The starting design is a 77-residue minibinder with three helices, set against CMRF35-like molecule 8 from Laurasiatheria.

Target sequence: MTPRDGRPWLPVALLLLQVPGCWCLSGPTSVTGTVGGSLSVQCQYEEKFREMAKYWCKSPCVWSTVKTKEADIEESNGRVSIRDHPANLTFTVTLENLTEGDAGTYWCGIVTSWLPGYFLDPTFLVVVSVTPGEL

Starting design: SSKFSPEQKKLMMDSFVNSMRNFVEMIERGASEKELEEYAKLLMKQAEFLYKNGIMPEKHYKQFKLFFKLYKEDRSN

Folding the sequences together gives this model.
Amino acid sequence: MTPRDGRPWLPVALLLLQVPGCWCLSGPTSVTGTVGGSLSVQCQYEEKFREMAKYWCKSPCVWSTVKTKEADIEESNGRVSIRDHPANLTFTVTLENLTEGDAGTYWCGIVTSWLPGYFLDPTFLVVVSVTPGEL
Amino acid sequence: SSKFSPEQKKLMMDSFVNSMRNFVEMIERGASEKELEEYAKLLMKQAEFLYKNGIMPEKHYKQFKLFFKLYKEDRSN
């Protein structure tokens, strides 16, 4: 018996991913910070999203969102801030004074939907890990 | 009648393909069953919405349904 090739779904997924479109935005798949320190996440987006608001939220993304308003202007909510850099097609999120509770899955997102919420927004998932500091 | 411009429809399909990419990445990195289940619900709602509103062609909707069927069967074993 040949070894089982797991993922019978994979060929069909690849067909769907070949549908003409964009990868829309990207960033680091994971980042690591230390307790008491800070970290920054940079997400890159395609030109067609230059004028749209960008946001960051912790999964499941119910409320706690920082969202950009104007190019190059920092927006903050607590220890989290966000700034859009449309000249470079990027936006940056900074988390300060990290705690172990900050670990988790977060979303970089772009407000594109004319529908309520995040339903059909392009997103990129970032896993944040927080390790104890040396001292 | 259609409530969405051609540009909006294109962006919505782009968002769905983006969501499919996210889901595949989650599977490959070994995301938890809870995370996968929650994201799968979102993905299902996106595909159904796009199909019902004539944005996703039937061909792609059938491919999505086949993908999901195979994915669920794979997780059950």
């Amino acid at each position: 018996m040949t070894p089982r090739d797991g993922r019978p779904w994979l060929p069909v997924a690849l067909l769907l991913l070949q549908v003409p479109g964009c990868w829309c935005l990207s960033g680091p798949t994971s980042v690591t910070g230390t307790v008491g320190g800070s970290l920054s996440v940079q997400c890159q987006y395609e030109e067609k999203f230059r004028e749209m608001a960008k946001y960051w939220c912790k999964s499941p993304c119910v409320w706690s969102t920082v969202k950009t308003k104007e190019a190059d202007i920092e927006e903050s909510n607590g220890r989290v801030s966000i700034r859009d850099h449309p000249a470079n097609l990027t936006f940056t999120v900074t988390l300060e004074n990290l705690t172990e509770g900050d670990a988790g899955t977060y979303w970089c997102g772009i407000v594109t939907s004319w529908l309520p919420g995040y339903f059909l927004d392009p997103t990129f998932l970032v896993v944040v890990s927080v390790t104890p500091g040396e001292l | 009648s259609s409530k969405f411009s051609p540009e909006q429809k294109k962006l919505m399909m782009d968002s769905f393909v983006n969501s499919m990419r996210n889901f595949v990445e989650m599977i490959e990195r070994g995301a938890s069953e809870k995370e996968l289940e929650e994201y799968a619900k979102l993905l299902m709602k996106q595909a159904e919405f796009l199909y019902k509103n004539g944005i996703m062609p039937e061909k792609h909707y059938k491919q999505f349904k086949l993908f999901f069927k195979l994915y669920k069967e794979d997780r059950s074993n």

The binder's first helix runs across the target, making hydrogen bonds to the backbone at W23, L120 and T123 and salt bridges to R7 and K48. Its second helix covers the target's W107 and a greasy loop carrying L115, F119 and L120. Its third lies along a hydrophobic target helix, from W9 to L16. All structures and outcomes here are computed, and none has been tested experimentally.

## Design 1: N18R+Y39I

The N18R+Y39I variant's predicted binding falls far short of the starting design's. N18 hydrogen-bonds to the target backbone at W23 and T123, whereas the longer arginine only rests against W23 and C24. Isoleucine at 39 loses the tyrosine's reach to the target's W107 and L125. Either loss could be responsible.

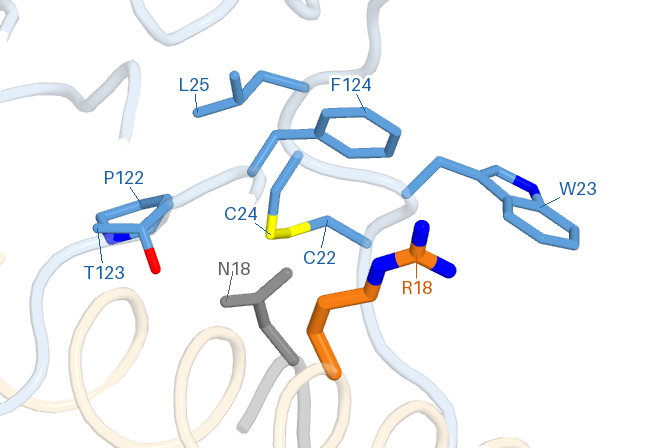
N18R near the target's W23, C24 and T123, with the old side chain gray, the new one orange and target residues blue. In every panel, a dashed line is a polar contact in that particular model; the text counts only contacts that most of the models share.

## Design 2: E25S+F49Y

With E25S+F49Y, modelled binding is diminished. E25 only grazes the target's T29, so serine gives up little. The tyrosine keeps the target's F119 but trades L115 and L120 for P116 and Y118, and the binder's M12 and S15 also leave L120. A hydroxyl may sit poorly in this oily patch.

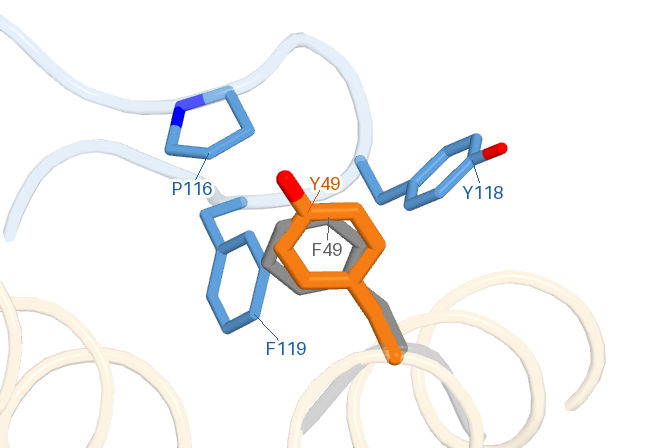
F49Y with the target's P116, Y118 and F119, the old binder overlaid on the new pose.

## Design 3: V17I+E28Q

The computed verdict on V17I+E28Q is reduced binding. The bulkier isoleucine shifts from the target's L17 toward G21, keeping V19. Neutral glutamine cannot sustain E28's salt bridge to the target's R7, a plausible cost, and the binder's N22 loses its bond to the T123 side chain.

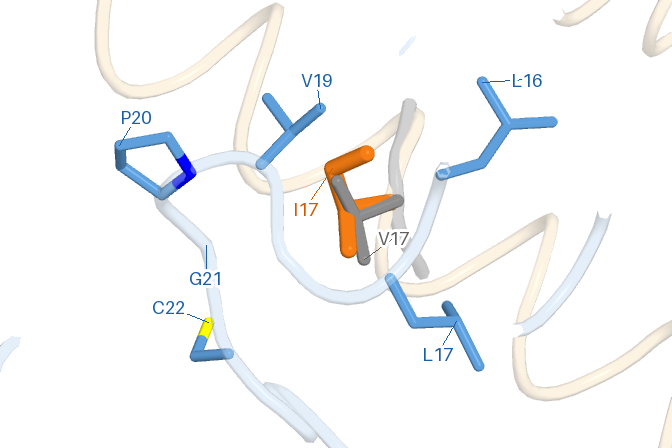
V17I beside the target's L17, V19 and G21.

## Design 4: E35H+F67M

The model suggests that E35H+F67M leaves affinity much lower than before. Histidine drops E35's hydrogen bond to the target's T105. Methionine meets the same target residues as F67 (W9, V12 and A13), though a flexible chain may fit them less snugly than a flat ring.

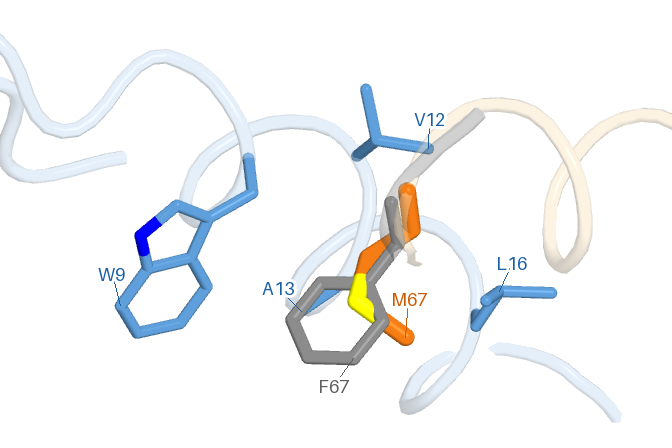
F67M against the target's W9, V12 and A13.

## Design 5: A31L+L42Y

A31L+L42Y is predicted to outperform the starting design. A31, in a binder loop, has no lasting contact, while leucine reaches the target's T105 and L125. Y42 gives up the target's W107 and only skims F119, but the binder's N22 and M26 move onto W107 from L125. The added hydrophobic reach may help, or the rearrangement may. Both mutations carry forward as the running best.

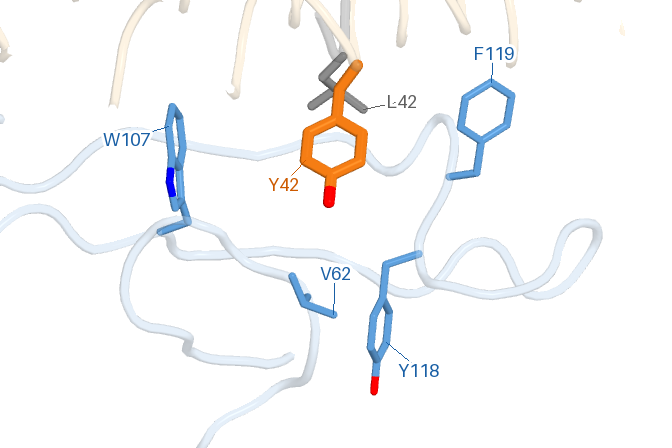
L42Y near the target's W107, Y118 and F119.

## Design 6: Y39R+A47L

For mutant Y39R+A47L, predicted binding drops sharply. Arginine still lies against the target's W107, and position 47 stays out of the interface. The binder does lose contacts with the target's A13, L16 and L17, so the effect may be indirect, perhaps from crowding within its own fold.

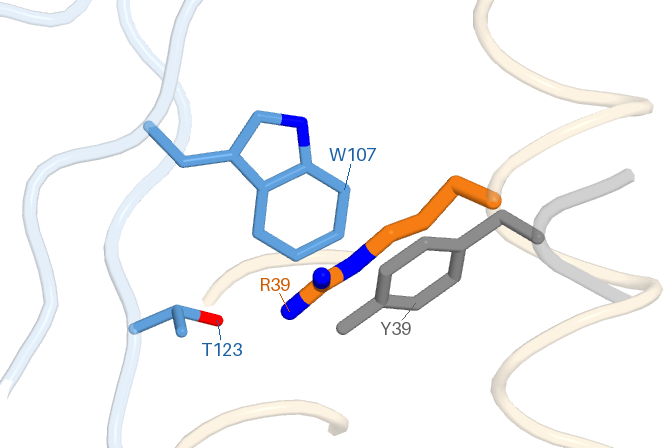
Y39R beside the target's W107 and T123.

## Design 7: S19K+R21T

The prediction for S19K+R21T is greatly reduced binding. Unlike the serine, K19 reaches the target, touching L120 and hydrogen-bonding to T123 and the D121 backbone. The short threonine loses R21's contact with the target's W23. That loss may matter, or the lysine's bonds may not repay the cost of burying a charge.

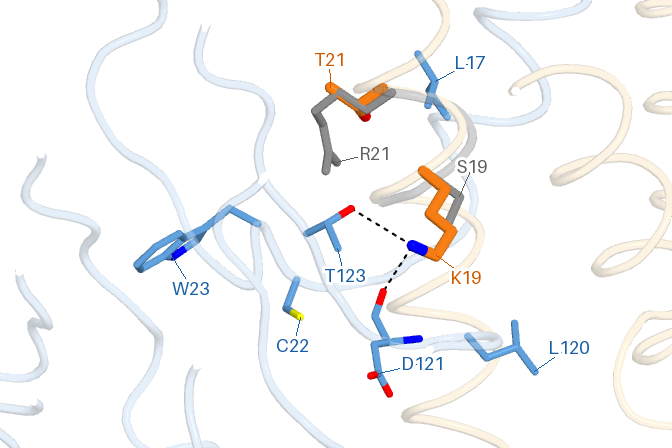
S19K and R21T among the target's W23, L120, D121 and T123.

## Design 8: F16Y+L50F

The model puts the affinity of F16Y+L50F far below the running best. Y16 engages the target's L120, which F16 only brushes, while position 50 and the binder's M12 both switch from L120 to F119. The larger side chains may be crowding a site that leucine already fills well.

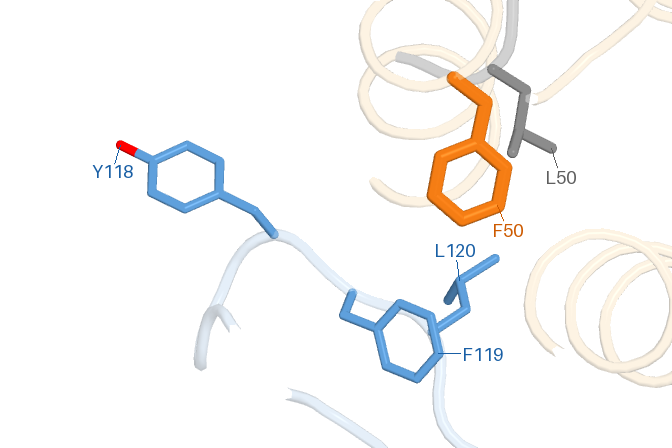
L50F near the target's Y118, F119 and L120.

## Design 9: Y39F+F67Y

The Y39F+F67Y variant underperforms the running best in the prediction. One ring loses a hydroxyl and the other gains one, yet both keep their target partners: W107 for position 39, and W9, V12 and A13 for 67. The binder's neighbouring Q63 and L66 slip off the target helix, but the contacts offer no clear explanation.

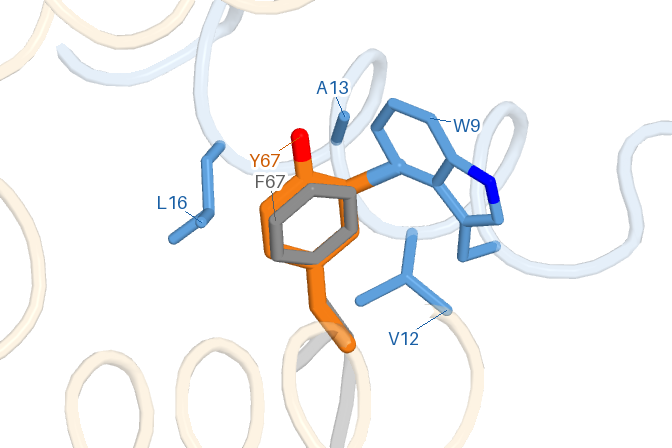
F67Y against the target's W9, V12 and A13.

## Design 10: N18S+F49Y

With N18S+F49Y, expected binding is much diminished. Serine touches the target's C24 but loses P122 and the backbone bond at T123, perhaps because it is too short. This time Y49 keeps all the phenylalanine's partners, so displacement from the target loop cannot explain both F49Y results.

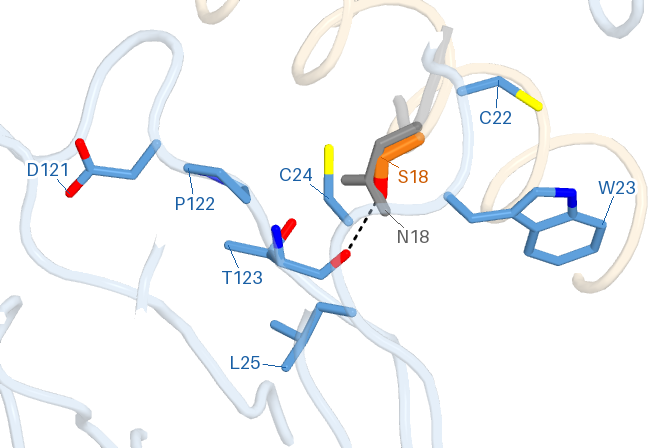
N18S near the target's C24, P122 and T123.

## Design 11: L11I+N18Q+H60Y

The computed verdict on L11I+N18Q+H60Y is improved binding. I11 keeps the target's F49 and exchanges T112 for K48 and W114. Q18 leaves the target's P122 and T123 to rest on W23 and hydrogen-bond to the C24 backbone. Y60 retains histidine's contact with the target's V19 and adds L16, including a bond to its backbone.

Like asparagine, glutamine offers a neutral amide that bonds to the target backbone, which arginine and serine fail to do here. That may be what position 18 needs, although no mutation can be credited alone. All three join the running best.

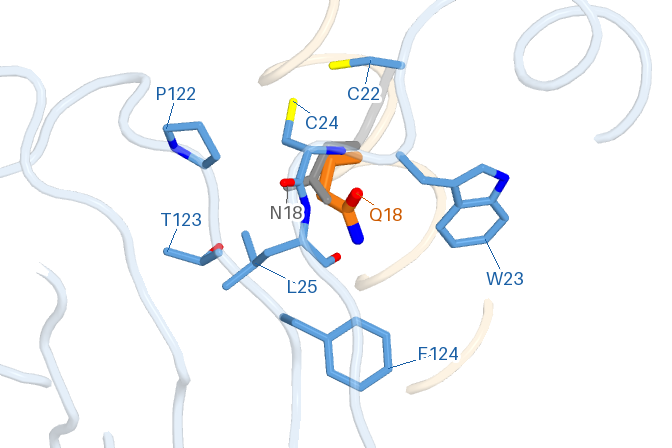
N18Q beside the target's W23, C24, P122 and T123.

## Design 12: S19K+Q63R

The model suggests that S19K+Q63R lowers affinity. K19 again bonds to the target's D121 backbone, and R63 meets L16 more fully than glutamine does. Elsewhere, the binder's D14 loses its salt bridge to the target's K48. Lysine at 19 has now appeared twice in weaker predictions, despite its new hydrogen bonds.

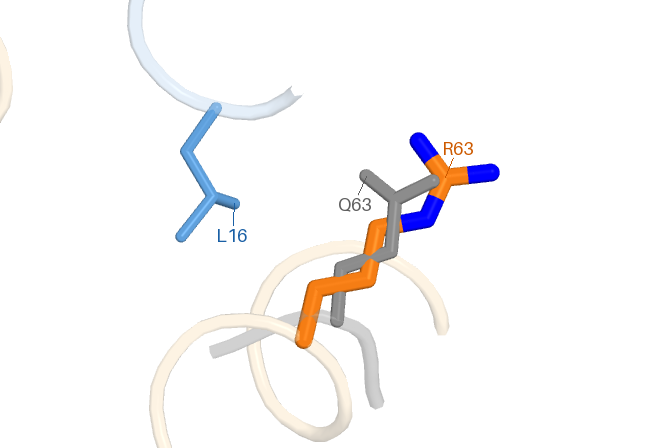
Q63R next to the target's L16.

## Design 13: V24E+L50Y+F67M

Predicted binding for V24E+L50Y+F67M trails the running best by a wide margin. Glutamate removes V24's light touch on the target's A13 and L17, placing a charge near a hydrophobic surface. Y50 stays on the target's L120. Where F67 spans the target's W9, V12, A13 and L16, methionine holds only V12, which probably loosens the third helix's grip.

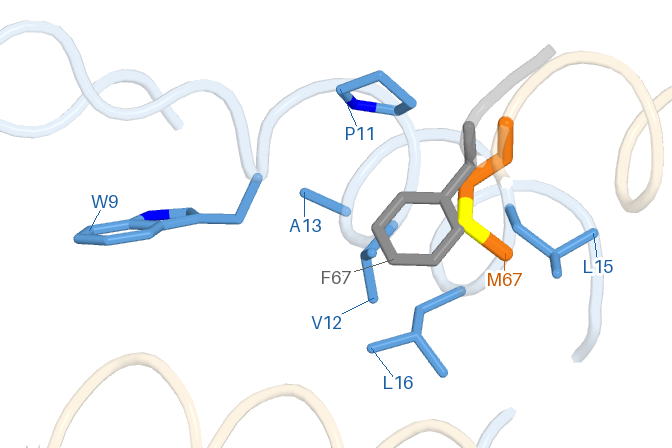
F67M along the target's W9, V12, A13 and L16.

## Design 14: R29L+Q63R

For mutant R29L+Q63R, modelled binding is roughly preserved. Leucine stays against the target's T29 but gives up arginine's hydrogen bonds to T29 and S30, which appear dispensable. R63 again leans on the target's L16, making S19K the likelier liability in design 12. Neither mutation is kept.

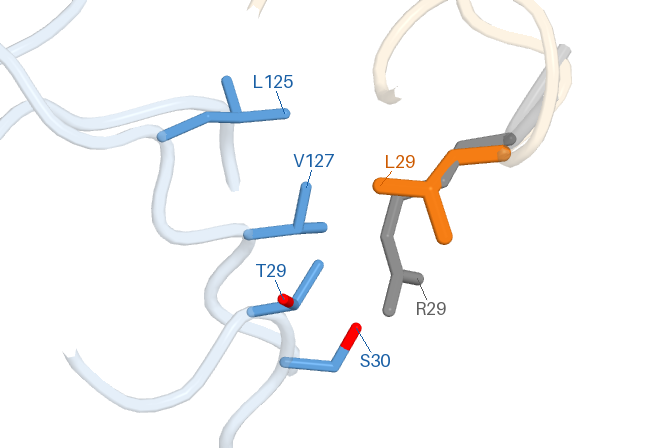
R29L beside the target's T29 and S30.

## Design 15: L31M+F49V+F67L

The prediction for L31M+F49V+F67L is reduced binding. M31 makes fuller contact with the target's T105, but both replaced rings leave ground uncovered. V49 retains only the target's F119, and L67 keeps W9 and V12 while losing A13 and L16. Hydrophobicity without the size seems insufficient.

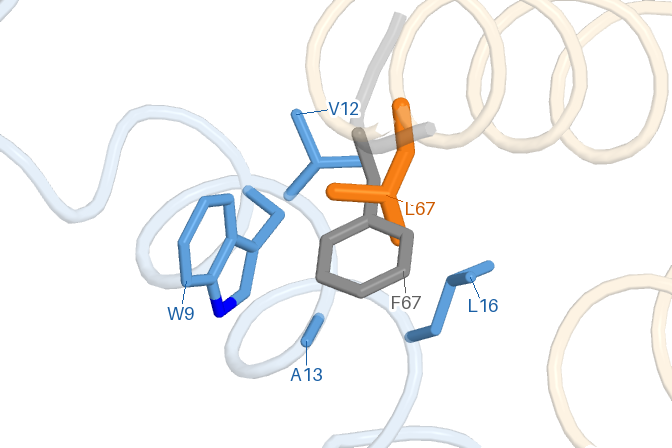
F67L facing the target's W9, V12, A13 and L16.

## Design 16: F4M+I27R

The model leaves F4M+I27R with lower affinity than the running best. Methionine loses F4's contact with the target's L115. R27 touches the target's W9 as isoleucine does, but brings a positive charge close to the target's R7, where repulsion is likely.

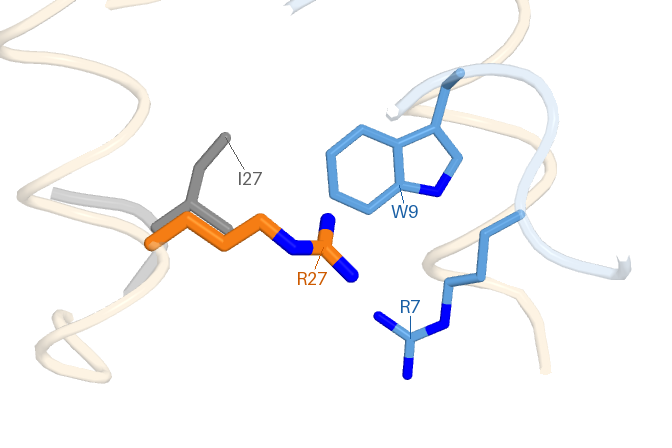
I27R near the target's R7 and W9.

## Design 17: F49L+L50F+Y60F

The F49L+L50F+Y60F variant is predicted to bind far less well than the running best. L49 abandons the target's L115, F119 and L120 for Y118, and F50 only grazes L120. Without the hydroxyl, F60 loses the bond to the target's L16 backbone, along with the V19 contact. Both the loop and helix patches appear to suffer.

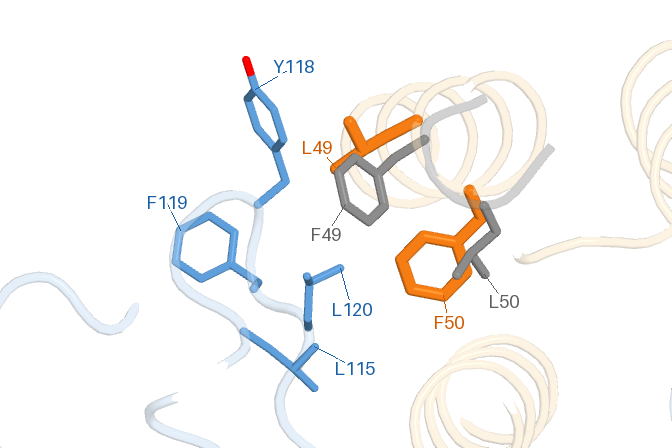
F49L and L50F at the target's L115, Y118, F119 and L120.

## Design 18: K10E+R29L

With K10E+R29L, computed binding is about unchanged. Glutamate removes the like-charge pairing of K10 with the target's K48 but forms no lasting contact of its own. L29 again sheds the hydrogen bonds to the target's T29 and S30. Both positions look tolerant, unless their effects cancel, and the running best stands.

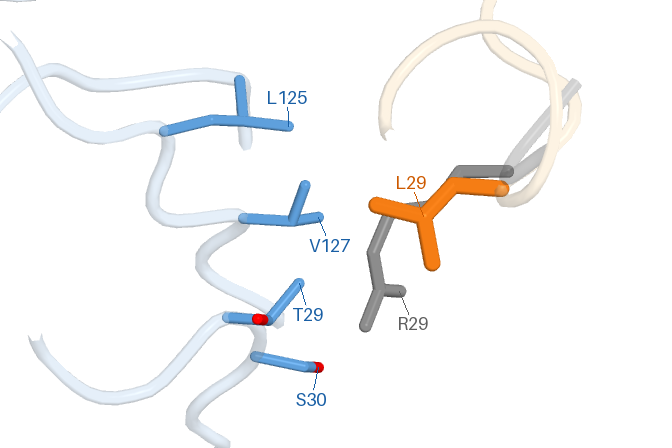
R29L near the target's T29, S30, L125 and V127.

## What the target favors

The overall best is design 11, carrying L11I+N18Q+A31L+L42Y+H60Y. It is predicted to bind far better than the start, with a confidently modelled interface.

Final design: SSKFSPEQKKIMMDSFVQSMRNFVEMIERGLSEKELEEYAKYLMKQAEFLYKNGIMPEKYYKQFKLFFKLYKEDRSN

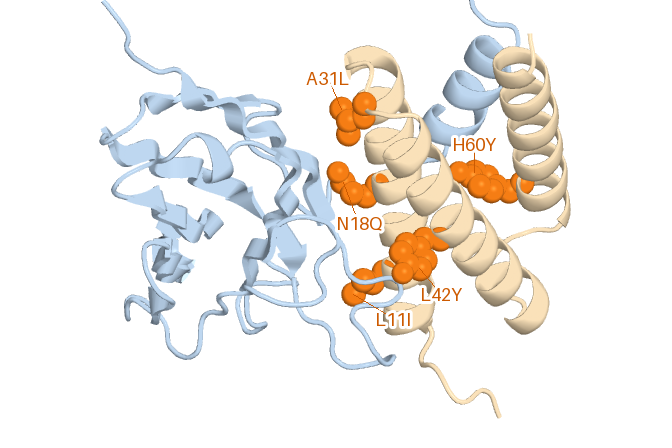
The final complex, with the target pale blue, the binder pale orange and side chains that differ from the start as orange spheres.

Because mutations always come in groups, preferences at single positions are inferences. The predictions favor broad hydrophobic cover of two patches: the binder's F49 and L50 on the target's L115, F119 and L120, and the binder's F67 along the target helix from W9 to L16. Every design that alters one of these three residues fares worse, as does every one that replaces the binder's Y39, beside the target's W107.

Between the patches, the predictions favor neutral hydrogen bonding to the target backbone, from the binder's S15, N22 and an amide at 18, with tyrosine at 60 doing the same beside the target helix. Isoleucine at 11, leucine at 31 and tyrosine at 42 belong to the improved combinations, though the contacts of Y42 and L31 end up faint. The binder's acidic E28 and E35 look worth retaining, while 10, 29 and 63 seem to allow some change.

The predictions argue against shrinking the phenylalanines or adding hydroxyls to them, putting a ring at 50, and introducing lysine at 19, glutamate at 24 or a positive charge near the target's R7.